# Fitting a nanobody to the UPF0250 protein THIOKS12310021

A tryptophan on a strand near the C-terminus was the landmark of this site on the bacterial UPF0250 protein THIOKS12310021. Around it lay a largely hydrophobic patch of sheet, a helix and a loop rich in proline and glutamate.

Target sequence: MAESKPPSRPIPSGAPAPTPEVSEPVLVFPCRFPIKAMGLADASFEALVVEIVSRHAPRPAEADVSARLSSGGKWVSVTLTIQAESRAQLDAIYCDLTAHESVVWVL

Starting nanobody: QWQLVESGGGLVQAGGSLRLSCTASGFTVSEYAMGWYRQTAGNEREWVAFINPQGLTFYADSVKGRFTISRDNAKNTVYLQMNSLKPEDTAVYYCAAFDEEELEISWGQGTPVTVSS

All structures and binding changes described here were computational predictions, not observations. Numbering ran sequentially along each chain, without an antibody scheme.

At the start, the binder's CDR3 covered the target's strands, with F98 on target W105 and L107. In CDR2, F58 lay on the target's helix, while L56 and T57 met its loop. The binder's framework added a salt bridge, from K64 to target D91. This design was the first running best.

## F98I and E100I

The predicted verdict on F98I with E100I was detrimental. In CDR3, I98 kept target W105 and L107 and added M38. I100 still lay against target K36 but had no charge to pair with it. The binder shifted, losing the K64 salt bridge and T57's hydrogen bond to target E24, although its E102 gained one to target S71. The polar losses may have outweighed the gains.

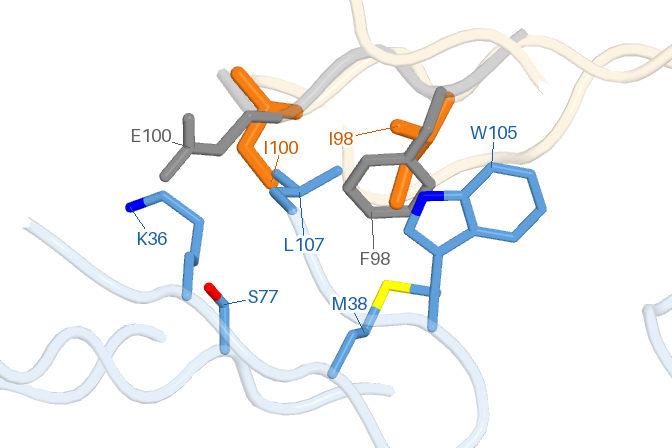
F98I and E100I near target K36, M38, W105 and L107 (blue), with the old binder's side chains (gray) laid onto the new pose (new side chains orange). Throughout, dashed lines are the polar contacts of just the one model drawn; only those that persist from model to model count as bonds in the text.

## F58A and E101W

Applied to the running best, F58A with E101W disfavored binding in the model. Binder F58 had covered helix residues L90 and Y94 of the target, whereas alanine only grazed Y94. In CDR3, W101 traded a faint contact with target R68 for packing on R9. The pose moved and the K64 bridge broke. Uncovering the hydrophobic helix face was a plausible cost.

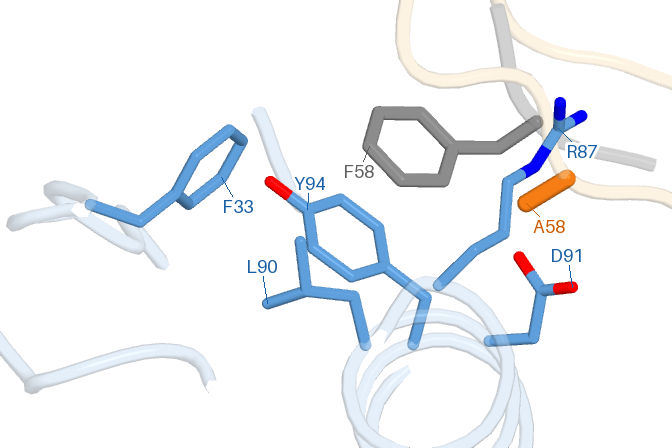
F58A beside target L90, D91 and Y94.

## Q54I and F58L

The Q54I and F58L variant was predicted to bind far worse. In CDR2, Q54 had only brushed target P25, while F58 had rested on the target's helix. That made the lost ring the likelier cause, but no reliable pose emerged to check this against.

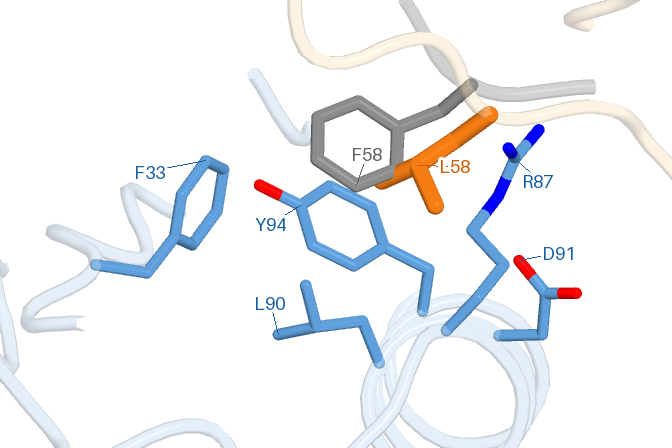
F58L with target R87, L90 and Y94.

## E101Q and I105L

Compared with the running best, E101Q and I105L produced looser predicted binding. Both CDR3 positions kept their partners: Q101 skimmed target R68, and L105 lay on target W105. The binder moved, and target D91 lost its salt bridge while meeting binder F58. The local contacts did not explain the decline.

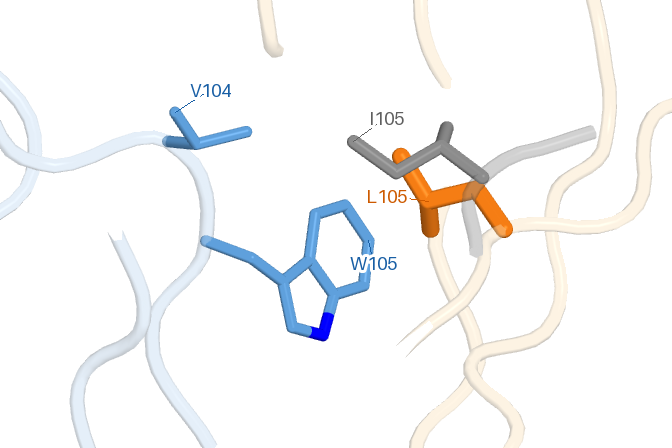
Binder I105L beside target V104 and W105.

## F58W and F98R

For F58W with F98R, the computed verdict was severely detrimental, and the binder could not be placed with confidence. One substitution enlarged the ring on target L90 and Y94, and the other put a charge where a ring had met target W105 and L107. Either could have spoiled a hydrophobic fit.

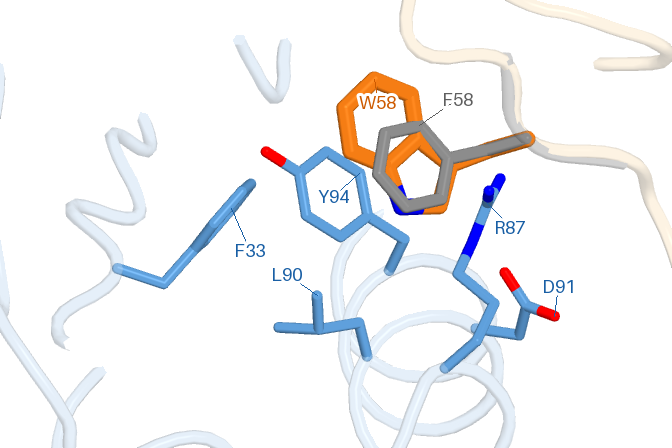
F58W laid onto the earlier design's pose, near target L90 and Y94.

## F50Y and G55Y

Adding F50Y and G55Y to CDR2 disfavored predicted binding. Binder position 50 left target Y94 and L107 for W105, while Y55 pressed on target E24 and P25, which glycine had hardly reached. The pose changed and the K64 bridge was lost. The extra hydroxyl or the new bulk may have displaced CDR2.

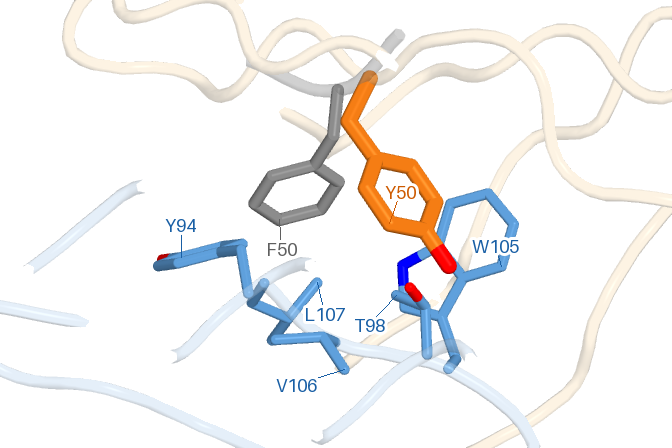
F50Y among target Y94, W105 and L107.

## Q54F and F98Y

The Q54F and F98Y variant was expected to bind worse. Binder F54 reached target F33 and P34, and Y98 kept phenylalanine's partners, target W105 and L107. However, the binder shifted and lost both the K64 bridge and T57's hydrogen bond to target E24. Added packing apparently did not repay the disturbance.

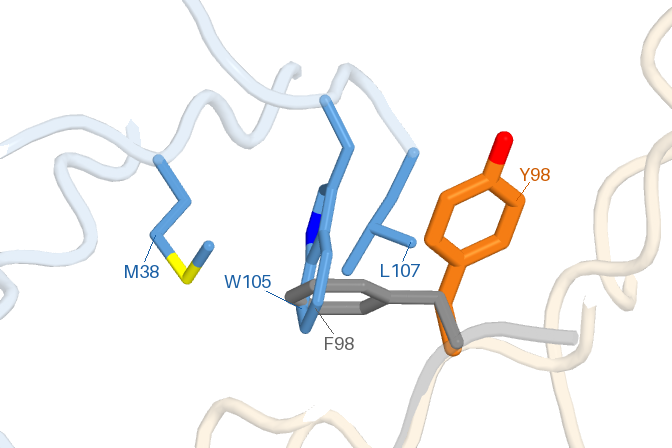
F98Y against target M38, W105 and L107.

## A33I and L103F

A33I and L103F produced much looser modelled binding than the running best, with no dependable pose. In CDR1, A33 had just reached target L107. In CDR3, L103 had nestled among target M38, S70, W75 and S77. A rigid ring may have overfilled that niche, though the branched isoleucine could also have interfered.

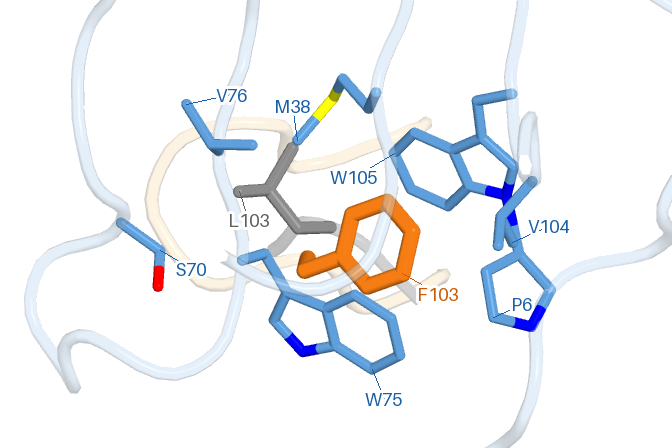
L103F near target M38, S70 and W75.

## A33S and F98L

The predicted effect of A33S with F98L was inconsequential, so neither was kept. Binder S33 now met target W105, while L98 retained target W105 and L107 and added M38. Leucine thus seemed a workable hydrophobic replacement in this pairing. The K64 bridge disappeared here too, suggesting that its loss alone did not explain the earlier declines.

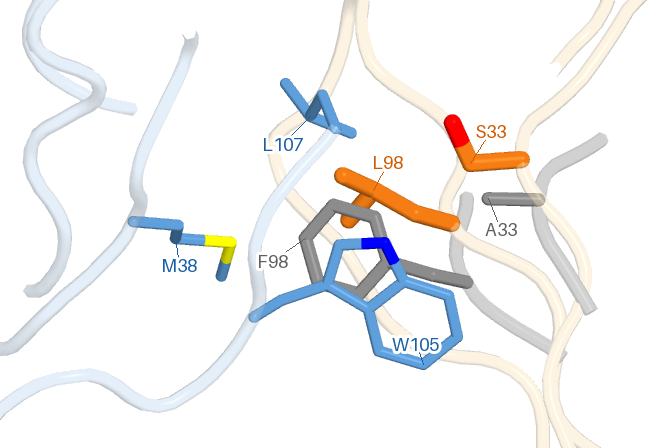
F98L and A33S with target M38, W105 and L107.

## A33M and L56W

On the running best, A33M with L56W was computed to disfavor binding. Binder M33 made fuller contact with target L107 than alanine had. W56 kept target P25 and L27 but exchanged F33 for R87. The pose moved and binder T57 lost its hydrogen bond to target E24, perhaps because the neighboring indole needed more room.

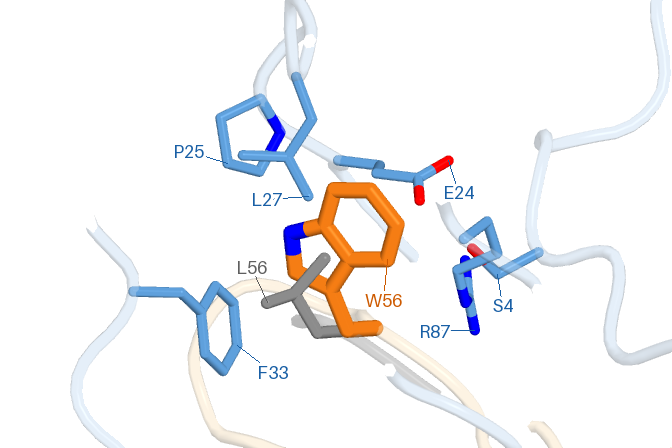
L56W among target P25, L27, F33 and R87.

## F58Y and F98M

The F58Y and F98M variant bound far worse, according to the prediction, and gave no trustworthy pose. Tyrosine added a hydroxyl to the ring that had faced target L90 and Y94, and methionine replaced the ring on target W105 and L107. Since leucine had been tolerated at binder position 98, suspicion fell on F58Y, though it was not isolated.

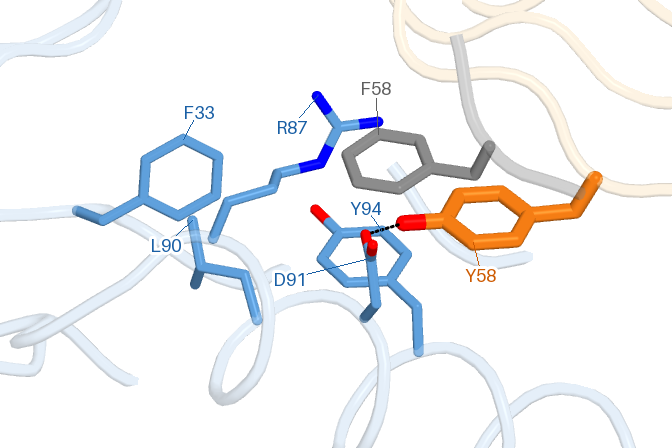
F58Y beside target L90, D91 and Y94.

## A33Y and M34L

Relative to the running best, A33Y and M34L in CDR1 gave looser predicted binding. Y33 leaned more fully on target L107, while binder position 34 stayed out of steady contact. Elsewhere, binder E100 left target L107, L103 left target M38, and T57 lost its hydrogen bond to target E24. The tyrosine may have crowded CDR3.

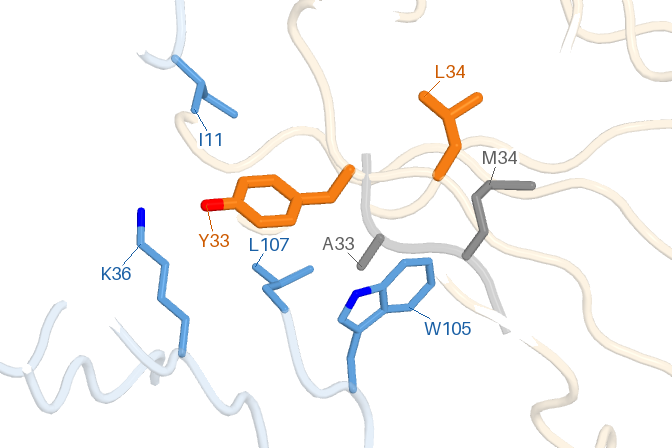
A33Y and M34L with target K36, W105 and L107.

## N52Q and Q54E

The computed verdict on N52Q with Q54E was beneficial. In CDR2, N52 had made no steady contact, but glutamine, one methylene longer, hydrogen-bonded to target Y94. Binder E54 only brushed target P25, as its predecessor had. The added reach was the likelier explanation, though the two were not separated. Both were carried into the new running best.

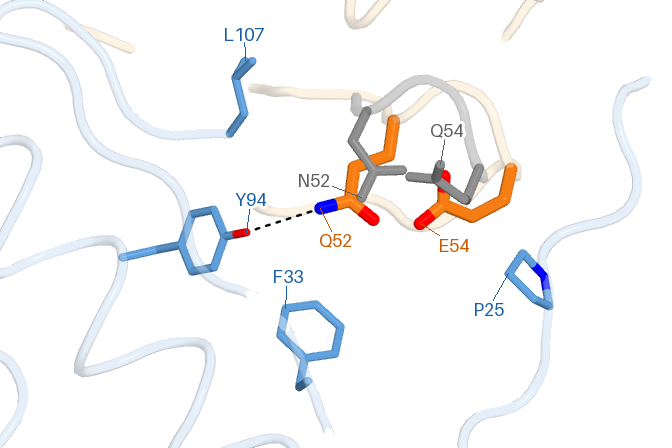
N52Q and Q54E near target P25 and Y94.

## F50W and T57Y

Applied to this new running best, F50W and T57Y strongly disfavored predicted binding. Binder W50 kept target L107 but lost Y94. Y57 packed against target E24 and retained a hydrogen bond to it, but lost the backbone one. As the pose shifted, binder F98 gained target M38 and E100 left target L107. Two larger rings may have been too much for CDR2's seat.

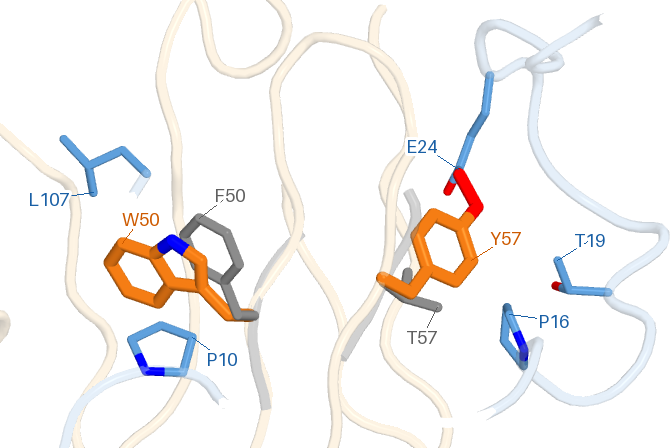
T57Y and F50W near target E24 and L107, with the old binder laid onto the new pose.

## G55N and L56K

The G55N and L56K variant was predicted to bind far worse. Binder N55 settled on target P25, while K56 lost P25 and kept target L27 and F33. CDR3 gained packing in the altered pose, but T57 lost its hydrogen bond to target E24. A charge on a nonpolar patch, or the loss of glycine's flexibility, could have been responsible.

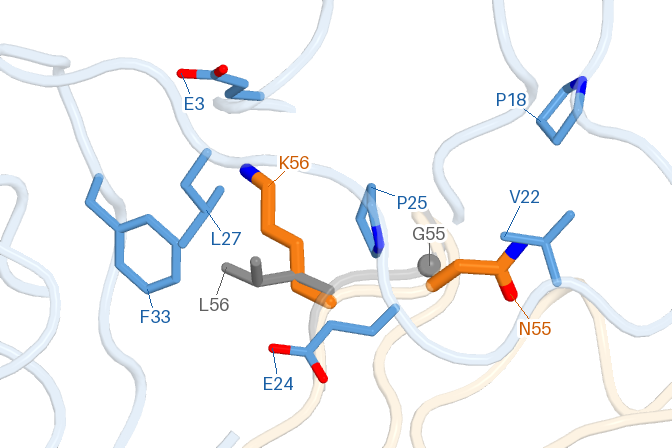
L56K and G55N beside target P25, L27 and F33.

## A33S and Q52K

Compared with the running best, A33S and Q52K produced tighter modelled binding, and both were carried forward. Binder S33 sat more firmly on target L107 than alanine had. K52 gave up the hydrogen bond to target Y94 and only skimmed that residue, F33, P34 and L107. Binder D72 also approached the like-charged target E21, so the contacts explained the gain poorly.

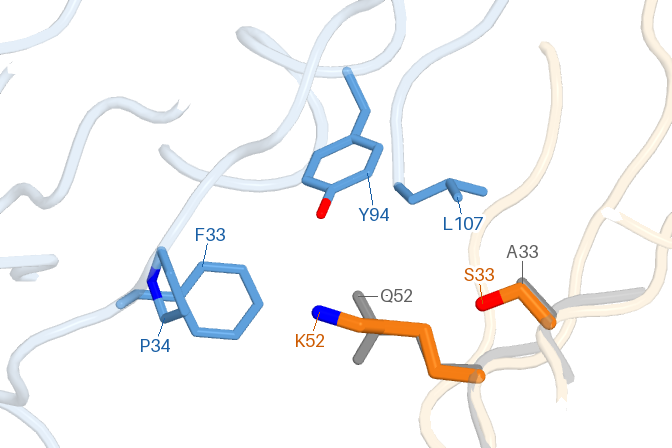
Q52K and A33S near target F33, Y94 and L107.

## L56E and T57W

The prediction for L56E with T57W was detrimental. Binder E56 left target E24 but stayed on L27 and F33, poor company for a carboxylate. W57 lay against target E24 and R87 and kept the backbone bond to R87, but lost threonine's hydrogen bonds to E24. The pose shifted, and separating binder D72 from target E21 apparently did not compensate.

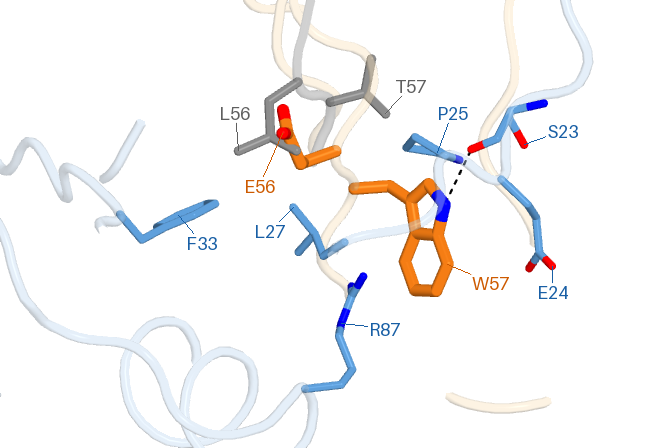
L56E and T57W among target E24, L27, F33 and R87.

## Y32H and K52Q

Applied to the running best, Y32H and K52Q favored predicted binding and were kept. In CDR1, position 32 made no steady contact before or after. The restored Q52 replaced lysine's glancing contacts with packing on target L107 and a hydrogen bond to the backbone of target V106.

In the shifted pose, binder S33 hydrogen-bonded to target W105, and both S33 and Y37 lay against it. Binder F50 left target Y94 and L107, and D72 drew away from target E21. Glutamine had a different partner than before, suggesting that the gain involved reseating the binder, possibly with indirect help from H32.

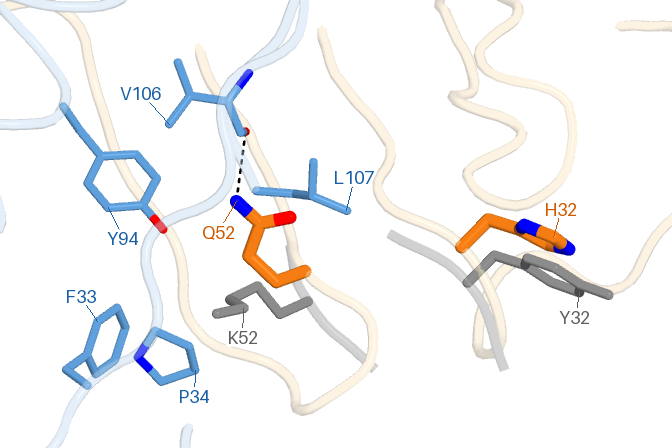
K52Q and Y32H with target Y94, V106 and L107.

## The overall best design

That variant was the overall best, with predicted binding far better than the start. It differed from the starting nanobody by Y32H, A33S, N52Q and Q54E, and its interface was modelled with confidence.

Final nanobody: QWQLVESGGGLVQAGGSLRLSCTASGFTVSEHSMGWYRQTAGNEREWVAFIQPEGLTFYADSVKGRFTISRDNAKNTVYLQMNSLKPEDTAVYYCAAFDEEELEISWGQGTPVTVSS

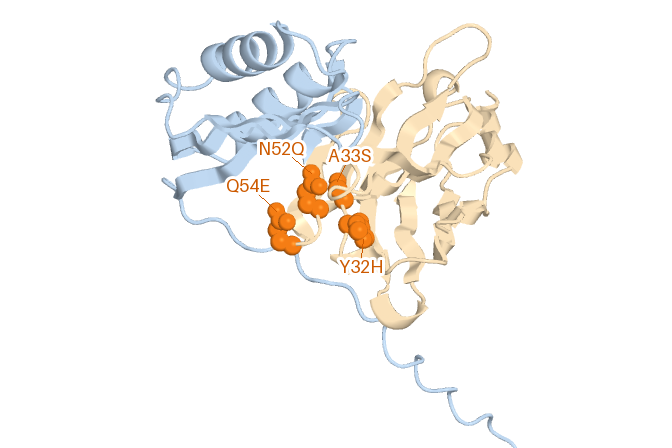
The whole final complex, with the target pale blue, the binder pale orange and side chains that differ from the start as orange spheres.

## What this target wanted from a binder

The predictions favored hydrophobic contact in three regions. On the strands, binder F98 covered target M38, W105 and L107, supported by Y37, F50 and I105, while L103 filled the niche by target W75. On the helix, binder F58 covered target L90 and Y94, and W47 met target C95 and T98. At the loop, binder L56 lay on target P25, L27 and nearby F33. Phenylalanine looked best at 58, where every replacement tried belonged to a poorer variant, whereas 98 could accept leucine alongside A33S.

Around that core, the predictions favored polar side chains of suitable reach: serine at binder 33 for target W105, glutamine at 52 for the target's V106 backbone, threonine at 57 for target E24, and glutamate at 100 for target K36. Binder H32 and E54 accompanied gains without a clear contact role.

The predictions disfavored variants with bulky residues at binder positions 33 or 57, larger side chains at 50, 55 or 103, charge or tryptophan at 56, or arginine at 98. Because substitutions always came in pairs, each preference remained an inference. Overall, the favored approach was to preserve the hydrophobic core and adjust the polar residues beside it.